Designing a minibinder against a RecA/RadA family phage recombinase

The surface that the binder covers is a patch of short strands and adjoining loops on a RecA/RadA family phage recombinase from bacteria. It mixes aliphatic and aromatic side chains with polar groups, charges and glycines. The target sequence may represent just one domain of the protein.

Target: MAAITKSGTPSLSSATPPPNNRLSGLYAGEVIAAGDACVIKNDGKIYRASGAANDGNAVVDGFAATSAAPGESLSLYWGVNFNYGKNLTPGTSLYLSGTVPGGLDTAPSTGGTTVIGRVVDSTRIYVQKSY

Starting binder, 74 residues: QSSNEPLTENQQRIARLLIRRGIRQYVGRRRPGESREQFDQRARQRLQQRGYEINPENEAHMRIWREVLEEFYQ

A model of the two together, with the target as the first chain:
Amino acid sequence: MAAITKSGTPSLSSATPPPNNRLSGLYAGEVIAAGDACVIKNDGKIYRASGAANDGNAVVDGFAATSAAPGESLSLYWGVNFNYGKNLTPGTSLYLSGTVPGGLDTAPSTGGTTVIGRVVDSTRIYVQKSY
Amino acid sequence: QSSNEPLTENQQRIARLLIRRGIRQYVGRRRPGESREQFDQRARQRLQQRGYEINPENEAHMRIWREVLEEFYQ
């Protein structure tokens, strides 16, 4: 039910991903924290994605590797591993949280019904974007 | 507001993503008997109603617009 807990500050677990696994030149439309699942909205800015409802916010265009205040630049990443939590169970499927914006849950939410990540080991996750 | 400024490679990727998503969700494919001009007008109208930015003064943006529209016109 509850979103899985971040441990420290989530980060990319390897060197800078290749261009096919990132999108740069984006700007935050609200406060974004490292490790947040994000969506690009019609104004061209990024916002935390949410599975609270089956609406436009339940789309994941990638994950932030840094925090950002509104108006600050950042990139989104997908198809890569993140250092994310602790005591995670490898192989667990992850879904967009319906209770914590930008967060992940081990169970589907109202709008987050597709797998957007998978636990790799006790501290790392593999992240994806929506279909 | 750089209405006619060239788009960087990443800006092009973002524009294409937003236009494709908007057309897929709110416009769909062309209707039987609909001309390219009629489809274009319907697509612009529906996306503008949803708050999408369509910048007819920007040549790079409009090139991307036409490319994406063709994907759905066929």

On the target, the patch takes in L26, Y27, V39, I40, K41, G44 and D61 in strands, and L23, S24, G25, N42, V59, S130 and Y131 in loops. All structures here are computed, and every change in binding is a prediction model's judgement of the interface, with nothing measured. Each design is built from and compared with the best one so far, called the parent. The first parent is the starting binder, which the model cannot place on the target with confidence.

1. What do I14→Y and R21→V do to predicted affinity for the target? They lower it. Both sit in the binder's first helix, where one mutation brings in a large aromatic ring and the other trades a long, positive side chain for a short, branched one. Neither parent nor variant docks reliably, so there are no contacts to explain the drop. The starting binder stays the parent.

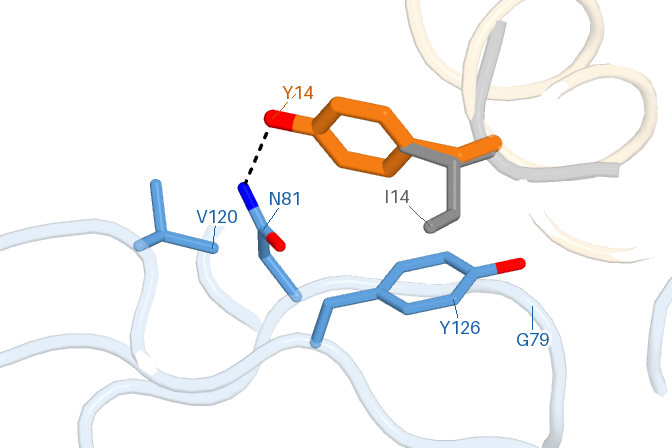
I14→Y near target G79, N81, V120 and Y126, with the parent overlaid on the variant's pose; in all close-ups the old side chain is gray, the new one orange and the target's residues blue. Dashes in these pictures mark polar contacts in a single prediction; a bond that most other predictions lack is treated as absent in the text.

2. Is the design with R21→K and Y52→N a predicted gain, a loss or neutral for binding? A loss. Lysine keeps the positive charge in the first helix but has fewer ways to hydrogen-bond than arginine, while asparagine removes a ring from a binder loop. The placement remains uncertain, and either mutation could be responsible. Both are dropped.

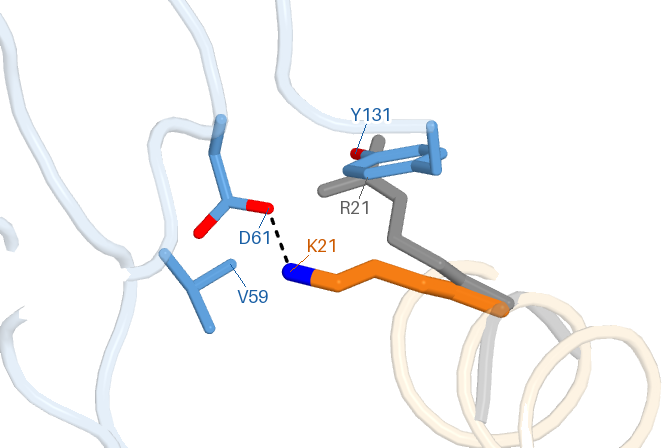
R21→K with target V59, D61 and Y131, the parent overlaid on the variant's pose.

3. Is the version with R21→L and R50→Y expected to be a better binder than the parent? No, a poorer one. It gives up a positive charge in each of the first two helices for more hydrophobic side chains. Such groups generally help when they find a matching surface, but no dependable pose emerges to show one, and the parent stands.

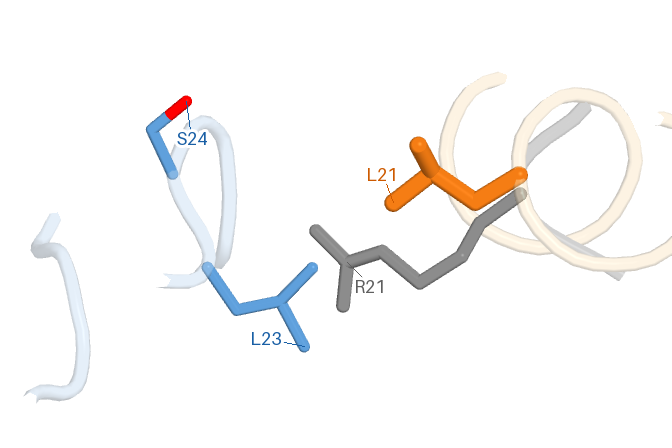
R21→L with target L23 and S24, the parent overlaid on the variant's pose.

4. Are I14→L and R21→F likely to reinforce the modelled interaction? No, they likely undermine it. Leucine moves the branch point of the side chain at 14, and phenylalanine puts an uncharged ring at 21. The design still has no settled position on the target and is set aside. Every replacement of binder R21 so far has fared worse, though always alongside another mutation.

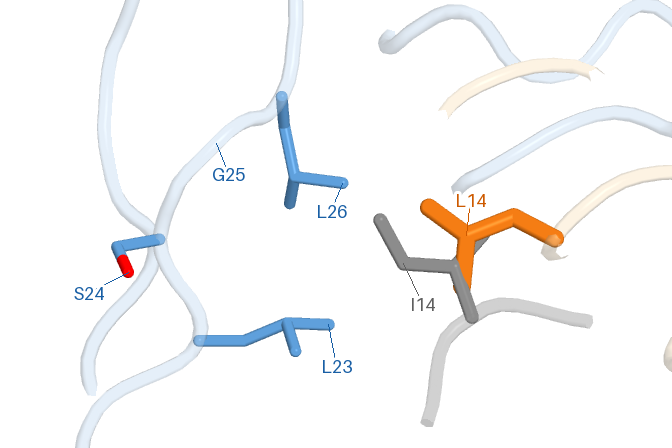
I14→L with target L23, S24, G25 and L26.

5. How does the design with G51→E and Y52→H fare against the parent in the prediction? It fares worse. These neighbours lie in the loop after the binder's second helix. Glycine allows backbone angles that are costly for glutamate, so the loop may be strained, but with no trustworthy pose this is a guess, and the histidine could matter as much. Neither is kept.

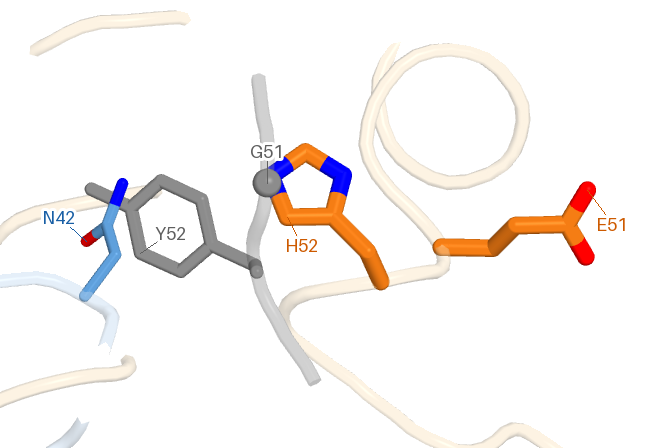
G51→E and Y52→H with target N42.

6. Would the design with N10→Q and Y52→R be predicted to bind better or worse than the parent? Worse. Glutamine lengthens a polar side chain early in the first helix, and arginine puts a charge in place of the loop's tyrosine. The model again finds no convincing arrangement, leaving the cause unexplained, and the parent is retained.

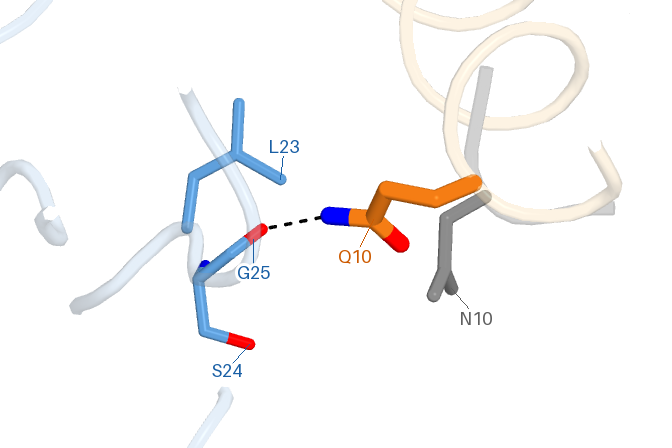
N10→Q with target L23, S24 and G25, the parent overlaid on the variant's pose.

7. What does Q25→L do to predicted affinity? It leaves it about unchanged. The mutation replaces a polar amide late in the first helix with a hydrophobic group of similar size. The binder has no secure placement with either residue, so this says little about what the position could contribute once docked. The starting binder remains the parent.

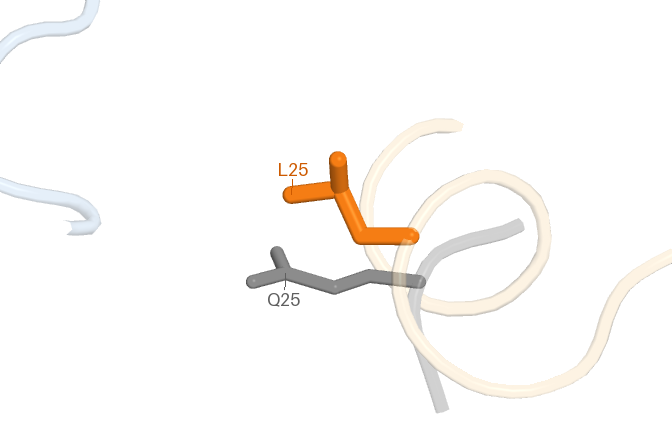
Q25→L, with no target residue close enough to be drawn.

8. Do N10→Y and R24→M amount to a gain, a loss or neither for predicted binding? A gain. The binder now takes up a defined pose, with its first helix along the target. Binder Y10 rests against target Y27 and hydrogen-bonds to the backbone of target G44, while binder M24, farther along the helix, leans on target Y131. Tyrosine plausibly suits its site because it offers both a ring for packing and a hydroxyl for bonding, and methionine can mould itself to an aromatic face. The mutations arrive together, so neither can claim the credit alone. This design becomes the parent.

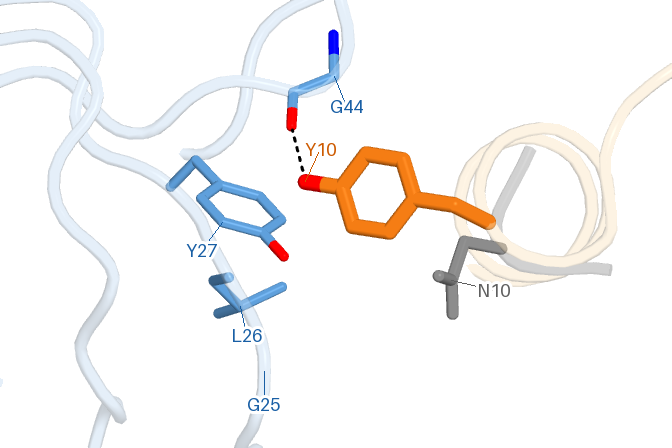
N10→Y with target G25, L26, Y27 and G44, the parent overlaid on the variant's pose.

9. Is the version with Y10→P and R21→D predicted to bind better than the parent? No, it is far poorer, and the defined pose disappears. In the parent, binder R21 forms a salt bridge with target D61, hydrogen-bonds to the backbone of I40 and lies against V59, D61 and Y131. Aspartate is much shorter and would bring a negative charge toward D61. Proline removes the ring and hydroxyl that meet target Y27 and G44, and it can distort a helix. Either change could account for the collapse, and both are discarded.

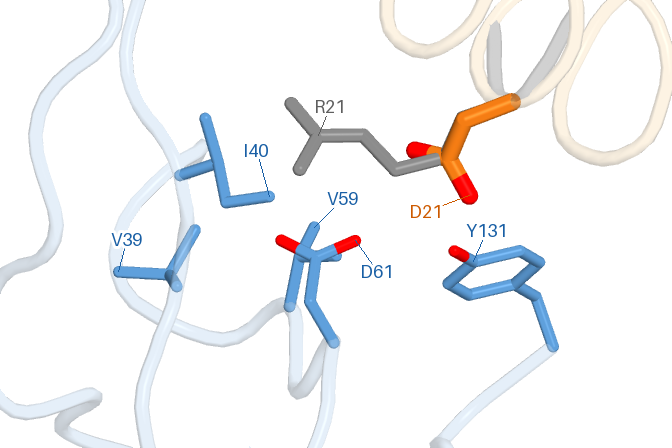
R21→D with target V39, I40, V59, D61 and Y131, the variant overlaid on the parent's pose.

10. Is the modelled interaction likely to be strengthened by L17→I and A60→D? Yes, likely strengthened. In the middle of the first helix, binder L17 touches target L23 and I40, whereas isoleucine keeps only the contact with L23. Binder position 60, in the third helix, has no consistent contact with the target as either alanine or aspartate. The contacts do not explain the improvement, and it cannot be assigned to one mutation. Both pass into the new parent.

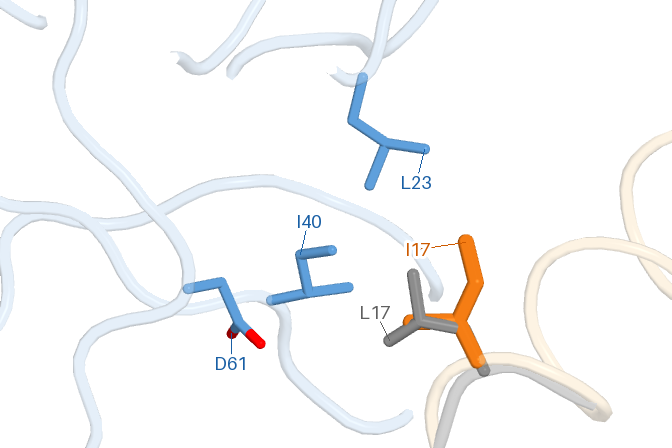
L17→I with target L23, I40 and D61.

11. How does Q25→L fare in the prediction against the present parent? It fares far better. Binder Q25 lies against target Y131 alone, while leucine also reaches V59 and S130. A nonpolar side chain probably fits between the valine and the tyrosine ring better than an amide that gives up water to sit there. The same mutation makes no real difference in design 7, which suggests that it pays only once the rest of the helix is positioned. This design becomes the parent.

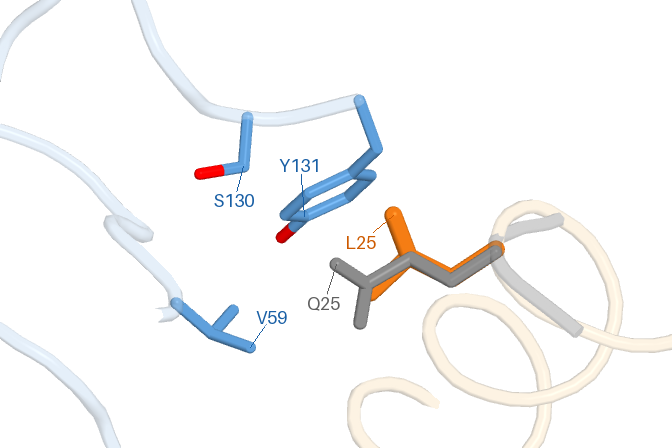
Q25→L with target V59, S130 and Y131.

12. Would Y10→P with Y26→Q be expected to bind better or worse than the parent? Far worse, and the model can no longer place the binder reliably. In the parent, binder Y26 only grazes target V59, whereas binder Y10 packs against Y27 and bonds to the backbone of G44. Proline at 10 is the likelier culprit, as it also appears in design 9, but it is never tried alone and Y26 could have a role within the binder. The parent is kept.

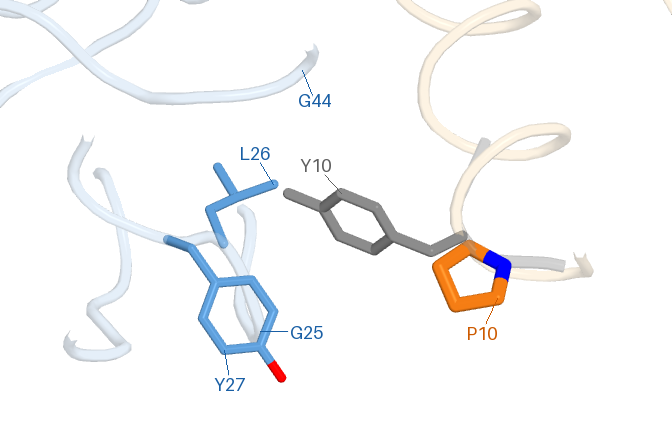
Y10→P with target G25, L26, Y27 and G44, the variant overlaid on the parent's pose.

13. What does M24→R do to predicted affinity? It leaves it much the same. The restored arginine lies against target Y131 as methionine does, although its charge comes close to the like charge of target K129. A long, flexible side chain seems sufficient here. The result hints that Y10 matters more than M24 in design 8, though the background has since changed. The parent keeps M24.

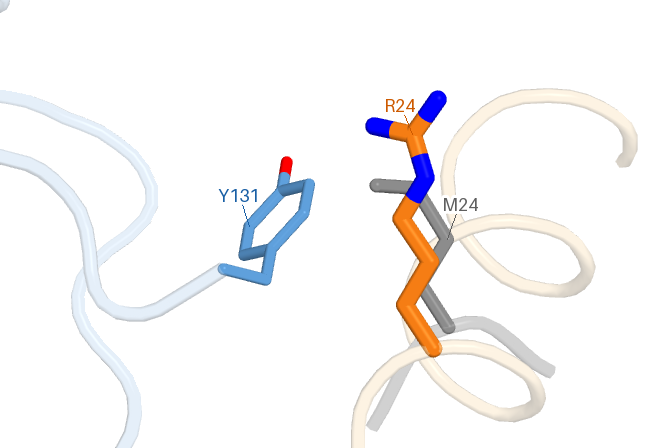
M24→R with target Y131.

14. Is the design with L25→M and Y26→W a gain, a loss or neutral for predicted binding? Neutral. Methionine covers target V59, S130 and Y131 just as leucine does, and tryptophan finds no lasting contact where tyrosine brushes V59. Position 25 appears to accept either nonpolar side chain, and the larger ring at 26 brings no visible benefit. Neither mutation is carried forward.

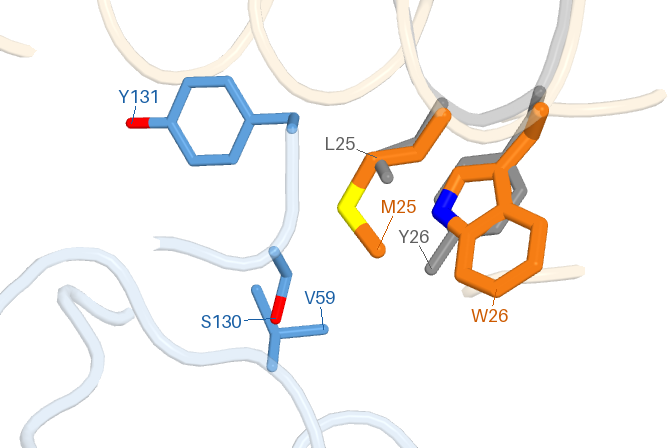
L25→M and Y26→W with target V59, S130 and Y131.

15. Is the I14→V version predicted to be a better binder than the parent? No, they are on par. Valine is smaller by a methylene group but still sits against target G44, whose lack of a side chain lets a neighbour approach closely. Elsewhere, binder Y10 picks up contact with target L26, and binder L18 with target N42. The helix may settle a little differently, with no net benefit, and I14 stays.

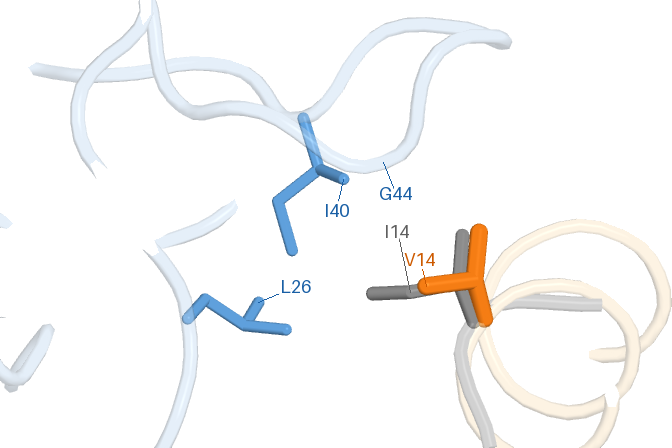
I14→V with target L26, I40 and G44.

16. Are R13→K and I14→N likely to reinforce the modelled interaction? No, they likely undermine it severely, and the pose is no longer dependable. In the parent, binder R13 hydrogen-bonds to the backbone of target S24 and G25, an arrangement that lysine's single amino group may be unable to reproduce. Asparagine puts a polar amide where isoleucine and valine both pack on target G44. The two effects cannot be separated, and the parent stands.

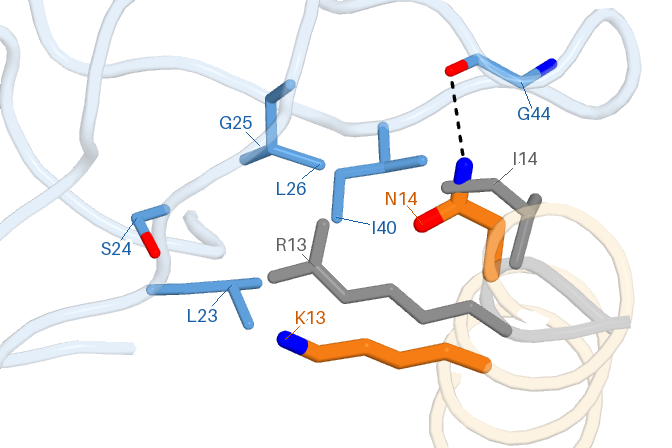
R13→K and I14→N with target L23, S24, G25, L26, I40 and G44.

The best design overall is design 11, which carries N10→Y, L17→I, R24→M, Q25→L and A60→D. It has a confidently modelled interface and is predicted to bind far better than the starting binder.

Final binder: QSSNEPLTEYQQRIARILIRRGIMLYVGRRRPGESREQFDQRARQRLQQRGYEINPENEDHMRIWREVLEEFYQ

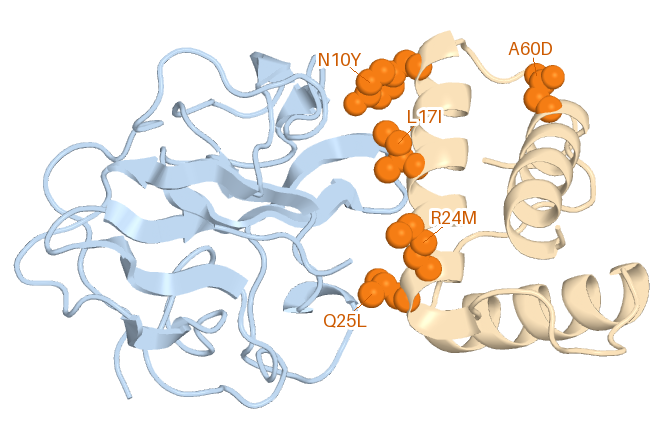
The whole final complex, with the target in pale blue, the binder in pale orange and the side chains that differ from the start as orange spheres.

The predictions favor a binder that lays one face of its first helix across this patch. At one end, they favor tyrosine at binder position 10, against target Y27 and the G44 backbone, and arginine at 13, bonding to the backbone of target S24 and G25. The middle is aliphatic, with isoleucine or valine at 14 on target G44, I17 on target L23 and L18 on target I40. Binder R21 supplies the reach and positive charge to meet target D61 and the I40 backbone, and the backbone of binder loop residue G51 bonds to target N42.

At the other end, the predictions favor a nonpolar side chain at binder position 25, against target V59, S130 and Y131. Leucine there gives the clearest gain from a single mutation, and methionine appears to serve too. Position 24 accepts methionine or arginine on target Y131. The changes to avoid are proline at 10, lysine at 13 with asparagine at 14, and replacement of R21, especially by an acid. Changes to binder Y52 also accompany predicted losses, though only before a pose is established. All of these cautions come from paired mutations, so each is less certain for any one residue.